# Mutating a minibinder against a DUF4304 protein

The target is a DUF4304 domain-containing protein from Sphingobacterium.

Target sequence: MNKIKFKQAIDQILLPHKFVRNKNTWILKSPEINKVISVYQSNYANTYYIDYGFIINNLELNDLNMHVFKRLGSSDYNEQIFINSVLSLNSSMSEHERVSQLKVIIEDRALSVLEKINTASDLSEYIQGFPNLNMIPLVVKNYFHLTNRKNVKIWVAKILSIFGFNKA

Starting binder: YIVKLEFNVEEGSVETKEVFVGNTLIEVTVAFRDGKIRIYIYVFPNAKPNKLDLFDFEEYEFEV

Computed backbone of the complex, before any changes:
Amino acid sequence: MNKIKFKQAIDQILLPHKFVRNKNTWILKSPEINKVISVYQSNYANTYYIDYGFIINNLELNDLNMHVFKRLGSSDYNEQIFINSVLSLNSSMSEHERVSQLKVIIEDRALSVLEKINTASDLSEYIQGFPNLNMIPLVVKNYFHLTNRKNVKIWVAKILSIFGFNKA
Amino acid sequence: YIVKLEFNVEEGSVETKEVFVGNTLIEVTVAFRDGKIRIYIYVFPNAKPNKLDLFDFEEYEFEV
Repeated sequence: MNKIKFKQAIDQILLPHKFVRNKNTWILKSPEINKVISVYQSNYANTYYIDYGFIINNLELNDLNMHVFKRLGSSDYNEQIFINSVLSLNSSMSEHERVSQLKVIIEDRALSVLEKINTASDLSEYIQGFPNLNMIPLVVKNYFHLTNRKNVKIWVAKILSIFGFNKA
Repeated sequence: YIVKLEFNVEEGSVETKEVFVGNTLIEVTVAFRDGKIRIYIYVFPNAKPNKLDLFDFEEYEFEV
């Protein structure tokens, strides 16, 4: 199954749930937060990644893909091996079976989470349940008053001069 | 042992690159917008065997 067919399968899975596709991203808009599913192809790891999460309306993204996300996966070893077999670029699974299993995984692992979180308050509770608040960008922590800001500027400028970054 | 990631940065650019260090996946996004460079680093421990649902995130911002 090539990249075009893989994304078409995701599009067909998400169509009944009223997501609107833009390239590699599917968005379901609502008044306070938008629900997001995004697909990334890694040729380095020979797999697709599926990220699911949220954009907080009226909060700047600062070129983040979404404000809060998790990468589709499982802490259960056997379940994760199965998920990897569905997402692999080198999957030996038949096209029909792969589409069927992709539907199950997205509905059970991503949509089940997204459907429960509809307001900024719901999202705040969801974030506070994370095992590691370091998963959360500073702009989001500030928005919900969860932690102090980080400021680390100086050594990054030195690194950029070494690597020859260009200003447009 | 050092792994080098090189980015071509122009106003309005956003570029993501990835590397494995052992079983750890590191994804780095570099964005340049409005005279600011932002660097987002996602660290997924144990990514090669199993676990992509948890990560550490680091962010850096500076003026150019």

All structures and binding effects here are computed estimates, still to be checked by experiment.

## Step 1: F7I + F55W

In the starting binder, our first template, loop residue Phe7 makes no lasting contact, while Phe55 on strand 4 rests against target Phe69 and Met135. Is predicted binding impaired by F7I + F55W?

Yes, it is impaired. Trp55 keeps both partners and reaches target Lys70, but the binder shifts, and its Phe57 loses a backbone hydrogen bond to target Asn134. The larger ring may force this movement, though F7I could also contribute.

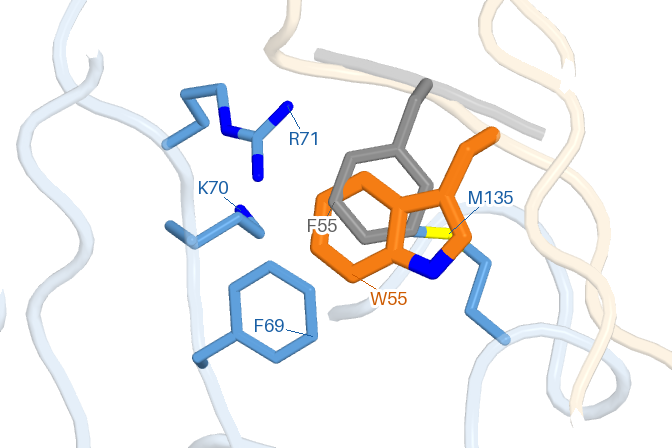
F55W near target Phe69, Lys70 and Met135, with the old side chain gray, the new one orange and target residues blue. Throughout, dashed lines are the polar contacts of just the one model drawn; the text counts only contacts that most of the models share.

## Step 2: E61K + F62Y

On binder strand 4, Glu61 has no regular partner and Phe62 only grazes target Val156. Might the E61K + F62Y variant be expected to bind more poorly?

Yes, much poorer binding is expected, and no reliable bound structure emerges. The charge reversal or added hydroxyl may be responsible, but the sparse original contacts do not explain the loss.

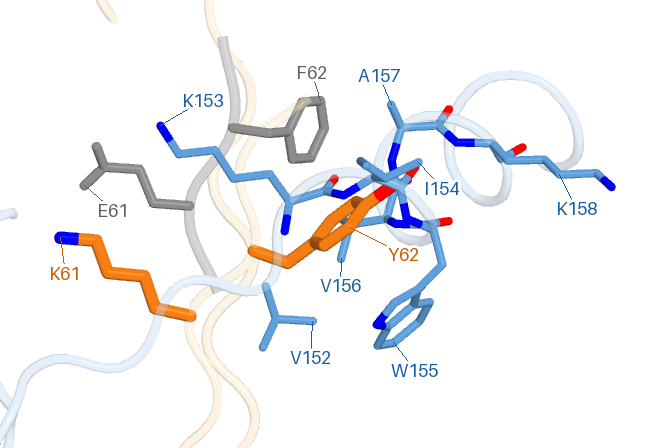
E61K + F62Y laid onto the template's pose, near target Lys153, Trp155 and Val156.

## Step 3: I39F + E59V

Binder Ile39 on strand 3 lacks a stable contact. Glu59 on strand 4 touches target Leu138 and hydrogen-bonds to its backbone. Which is predicted to bind more tightly, I39F + E59V or the template?

The template is. The binder shifts, and Val59 meets target Met135, Ile136 and Pro137, taking over the backbone bond to Asn134 from binder Phe57. Valine's side chain cannot hydrogen-bond as glutamate's does, a plausible cost, although I39F is not tested separately.

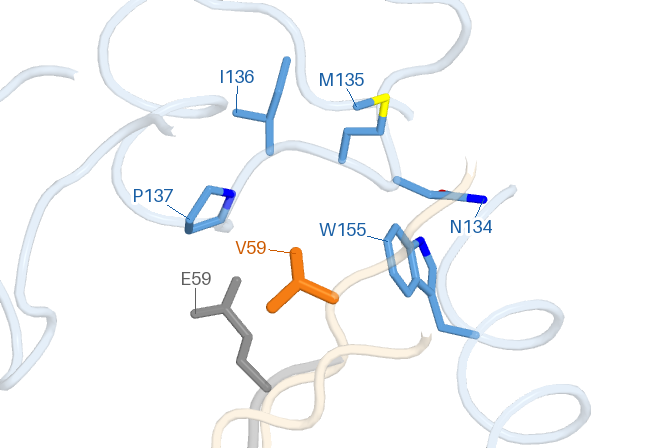
E59V near target Asn134 through Pro137, with the old binder laid onto the new pose.

## Step 4: N50G + F57L

Binder loop residue Asn50 touches target Tyr77 and Gln80. Phe57 on strand 4 lies against target Met135 and Pro137, its backbone bonded to Asn134. Does N50G + F57L hold on more tightly?

Seemingly yes: predicted binding improves, and this becomes the template. Gly50's backbone hydrogen-bonds to target Gln80, while Leu57 retains Asn134 and Pro137. Binder Arg38 gains a salt bridge to target Asp63. A more flexible loop or a smaller strand residue may ease the fit.

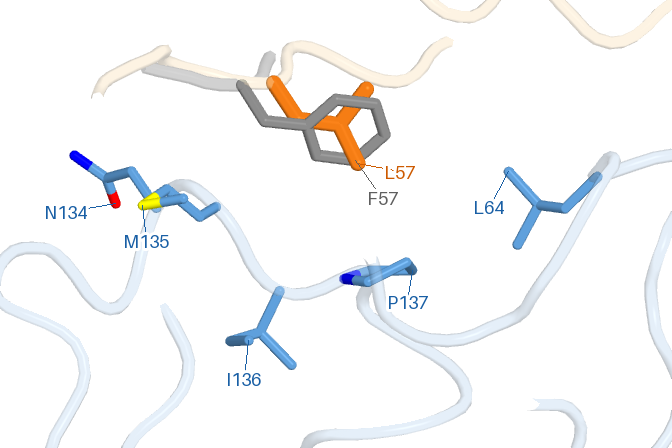
F57L beside target Asn134, Met135 and Pro137.

## Step 5: F20L + L52G

Binder Phe20 on strand 1 touches target Tyr44 and Ala45, and loop residue Leu52 meets target Tyr49 and Arg71. What does F20L + L52G do to binding?

Nothing notable; predicted binding holds steady, and the template stays. Leu20 keeps only Tyr44, and Gly52 merely brushes target Ser74 and Gln80. New contacts, including binder Val30 and Ile39 against target Phe165, may offset the trimmed hydrophobic surface.

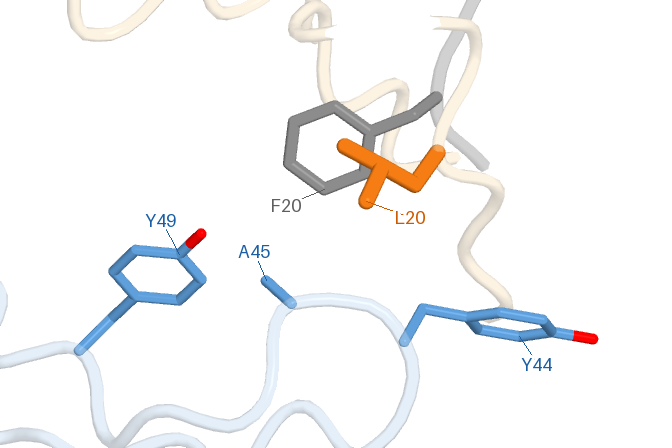
F20L beside target Tyr44, Ala45 and Tyr49.

## Step 6: F55I

Binder Phe55 sits against target Phe69 and Met135, with a backbone hydrogen bond to Asn132. Is binding impaired by F55I?

No, it is predicted to be preserved, though the mutation is not adopted. Ile55 retains only Met135, while binder Asp56 gains a hydrogen bond to target Asn134. A smaller hydrophobic side chain apparently suffices here.

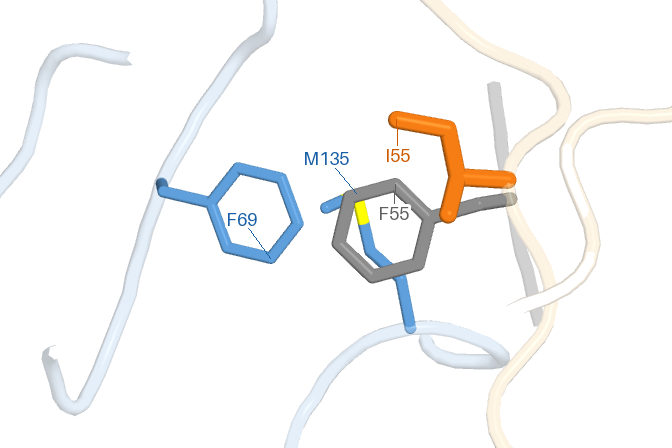
F55I next to target Phe69 and Met135.

## Step 7: L52G

This mutation alone removes the binder leucine that meets target Tyr49 and Arg71. Might L52G be expected to bind more poorly?

No; predicted binding is similar, and the template keeps its leucine. Gly52 has no lasting partner, which suggests that the leucine's contacts contribute little overall.

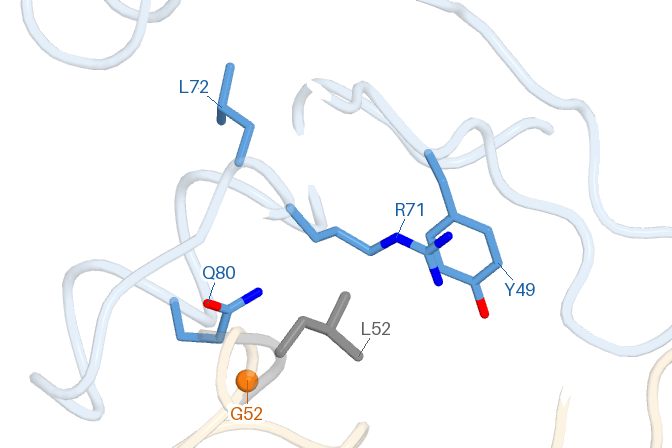
L52G near target Tyr49, Arg71 and Gln80.

## Step 8: V14K + L54P

Binder Val14 on strand 1 touches target Asp63, and loop residue Leu54 touches target Pro131. Compare V14K + L54P with the template: which binds more tightly?

Neither; they look equivalent in the predictions, so the template stands. Lys14 hydrogen-bonds to target Asn65 and the Asp63 backbone, and Pro54 still meets Pro131. Binder Arg38 loses its polar links to target Asn62 and Asp63, perhaps cancelling any gain.

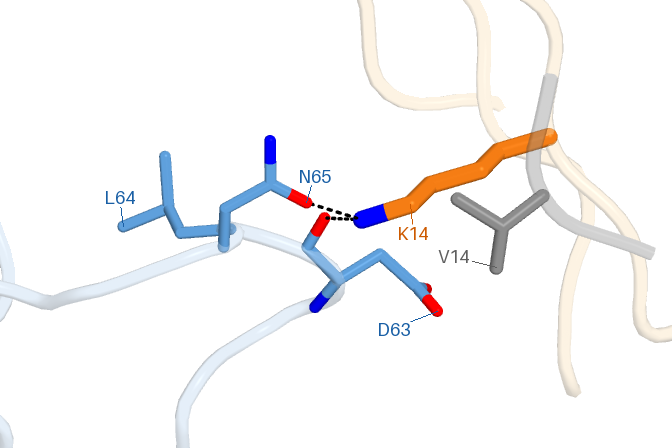
V14K beside target Asp63, Leu64 and Asn65.

## Step 9: I37S + R38N

On binder strand 3, Ile37 has no consistent target partner, while Arg38 hydrogen-bonds to target Asn62 and pairs with Asp63's charge. Does I37S + R38N hold on more tightly?

Seemingly not; its predicted grip loosens sharply, and its placement becomes uncertain. Asparagine lacks arginine's reach and charge, and serine might destabilize the binder's fold. Either could account for the loss.

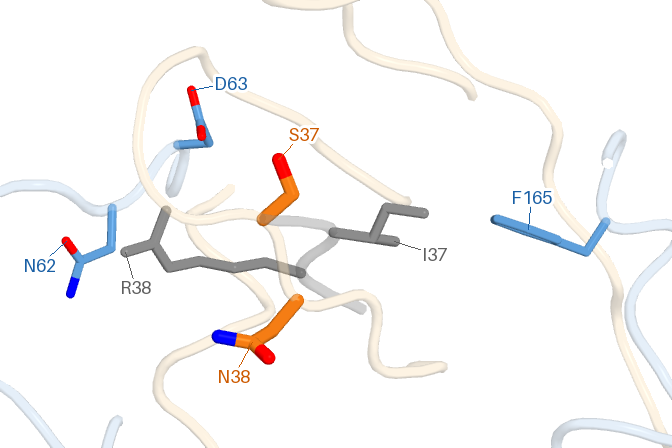
I37S + R38N laid onto the template's pose, near target Asn62, Asp63 and Phe165.

## Step 10: E27Y

Glu27 on binder strand 2 forms a salt bridge with target Arg71. What does E27Y do to binding?

It weakens predicted binding. Tyr27 settles against target Tyr40, and binder Leu52 parts from target Tyr49 and Arg71. The aromatic contact seems a poor exchange for the charge pair.

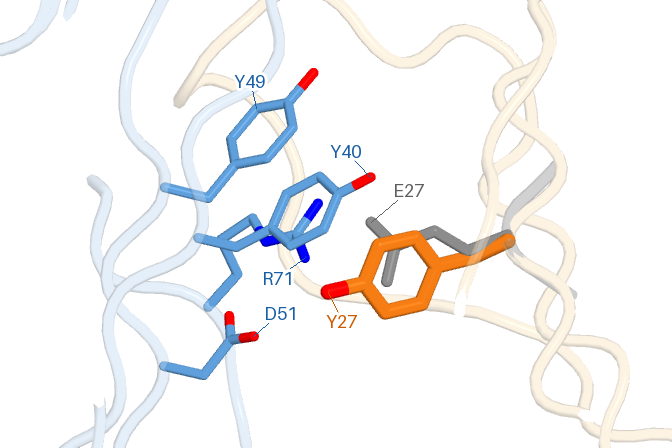
E27Y among target Tyr40, Tyr49 and Arg71.

## Step 11: V14K + Y60F

Binder Val14 touches target Asp63. Tyr60 on strand 4 leans on target Trp155 and Ile159 and hydrogen-bonds to the Trp155 backbone. Is binding impaired by V14K + Y60F?

Not at all; predicted binding is enhanced, and both mutations join the template. Lys14 again bonds to target Asn65 and the Asp63 backbone, while Phe60 makes no persistent contact. Lysine's reach may suit this polar loop, but it brings no net gain alongside L54P, so neither mutation can take sole credit.

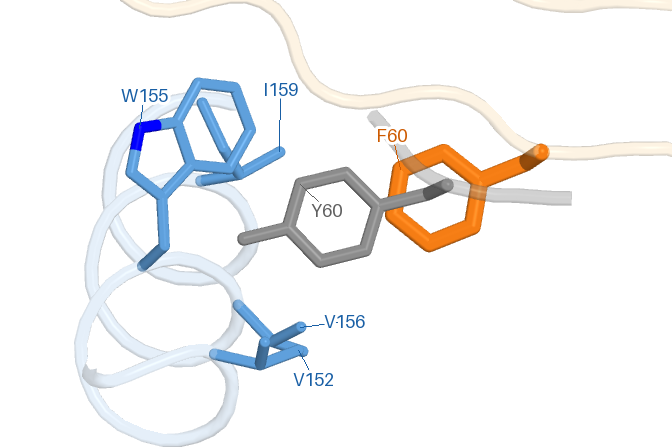
Y60F near target Trp155, Val156 and Ile159.

## Step 12: E27I

Binder Glu27 still pairs with target Arg71. Might the E27I variant be expected to bind more poorly?

Yes, far poorer binding is expected. Ile27 only skims Arg71. Like tyrosine, it lacks the negative charge, and it also misses tyrosine's contact with target Tyr40, which may explain the steeper fall.

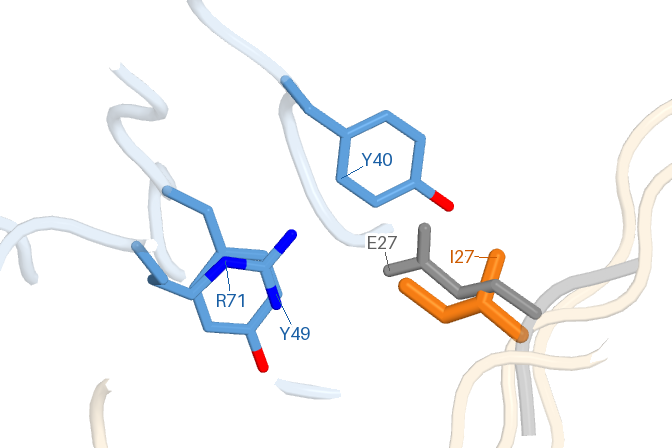
E27I among target Tyr40, Tyr49 and Arg71.

## Step 13: E18I + D56L

Binder Glu18 on strand 1 hydrogen-bonds to target Ser42 and touches Tyr44. Asp56 on strand 4 meets target Asn134. Which is predicted to bind more tightly, E18I + D56L or the template?

The template, by a wide margin; the variant cannot be placed reliably. Hydrophobic side chains probably suit these polar partners badly, though the two effects cannot be separated.

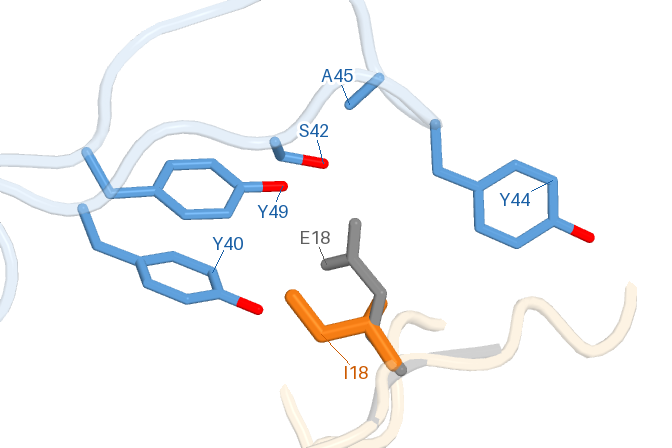
E18I laid onto the template's pose, near target Ser42 and Tyr44.

## Step 14: E27Y + L52E

Binder Glu27 and Leu52 both engage target Arg71, and the leucine also meets target Tyr49. Does E27Y + L52E hold on more tightly?

Seemingly not; its modelled grip loosens. Tyr27 again finds target Tyr40, while Glu52 lies against target Gly73 and Ser74. The new acid does not pair with Arg71, so it apparently cannot replace the lost one.

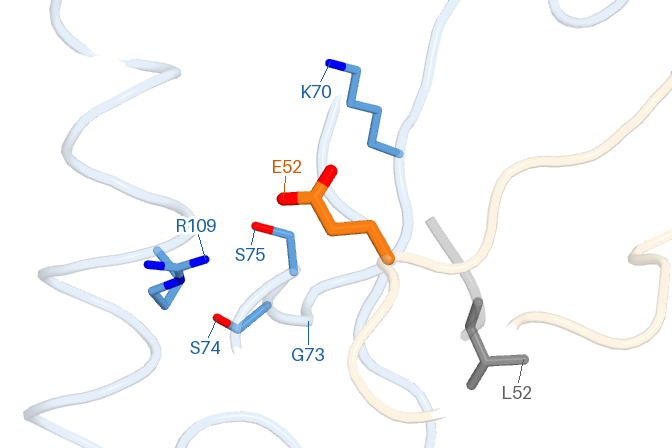
L52E near target Gly73 and Ser74, with the old binder laid onto the new pose.

## Step 15: E59Y

Binder Glu59 rests along target Pro137 and Leu138, hydrogen-bonding to the latter's backbone. What does E59Y do to binding?

It greatly weakens predicted binding, leaving no dependable bound structure. Together with the earlier valine variant, this suggests that the site favors a flexible carboxylate able to accept a hydrogen bond from the target backbone.

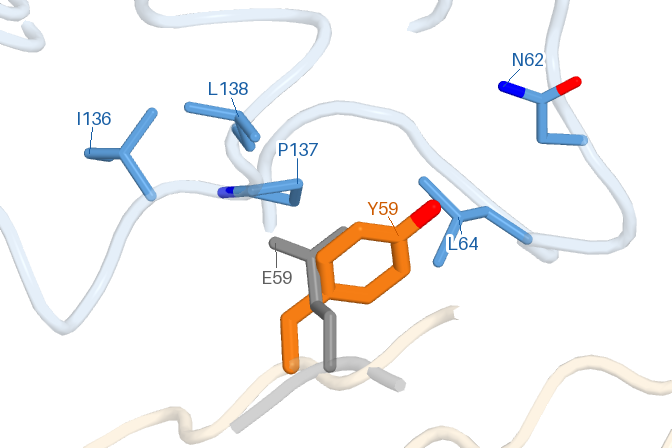
E59Y near target Ile136, Pro137 and Leu138.

## Step 16: Y1M

Tyr1, at the binder's N-terminus, has no sustained contact with the target. Is binding impaired by Y1M?

No, predicted binding is enhanced, and the mutation is kept. Met1 also stays clear of the target, but binder Asp56 gains a hydrogen bond to target Asn132, and binder Phe60 reaches target Ile159. The effect is presumably indirect; the contacts do not show how it arises.

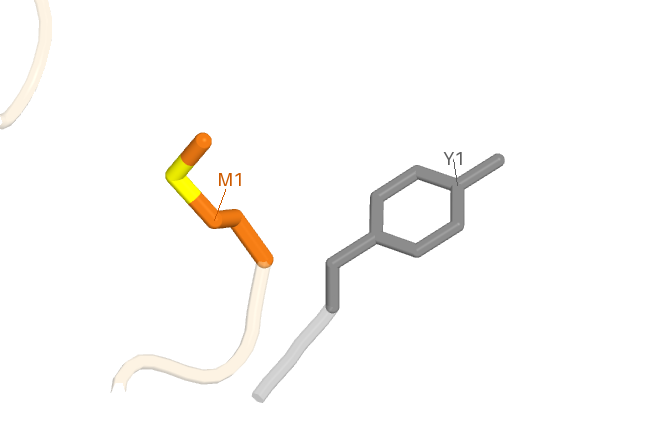
Y1M with the old binder laid onto the new pose and no target residue close enough to draw.

## Which design comes out best?

The best carries Y1M + V14K + N50G + F57L + Y60F. It is predicted to bind far better than the start, with a confidently modelled interface.

Final binder: MIVKLEFNVEEGSKETKEVFVGNTLIEVTVAFRDGKIRIYIYVFPNAKPGKLDLFDLEEFEFEV

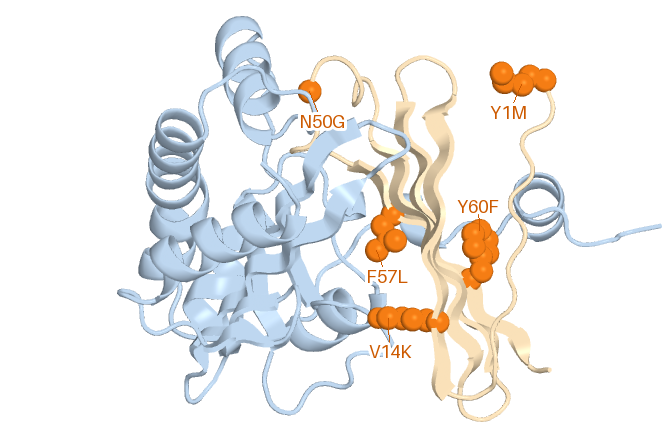
The final complex, with the target pale blue, the binder pale orange and the mutated side chains as orange spheres.

## What does this target want from a binder?

The predictions most clearly favor glutamate at binder positions 27 and 59, one pairing with target Arg71 and the other bonding to the target's Leu138 backbone. Paired mutations also suggest keeping binder Glu18 by target Ser42, Asp56 by target Asn132 and Asn134, and long, basic Lys14 and Arg38 by the target loop from Asn62 to Asn65.

Along binder strand 4, they favor moderate hydrophobic bulk: phenylalanine or isoleucine at 55, and leucine at 57 with its backbone bonded to target Asn134. Binder Gly50 and Phe60 belong to favorable pairs, Met1 appears to help from a distance, and positions 20 and 52 tolerate smaller residues.

They disfavor swapping the key acids for hydrophobic or aromatic residues, or moving the charge from 27 to 52. Tryptophan at 55 and mutations at 37, 61 or 62 also call for caution, though each is tested only as part of a pair.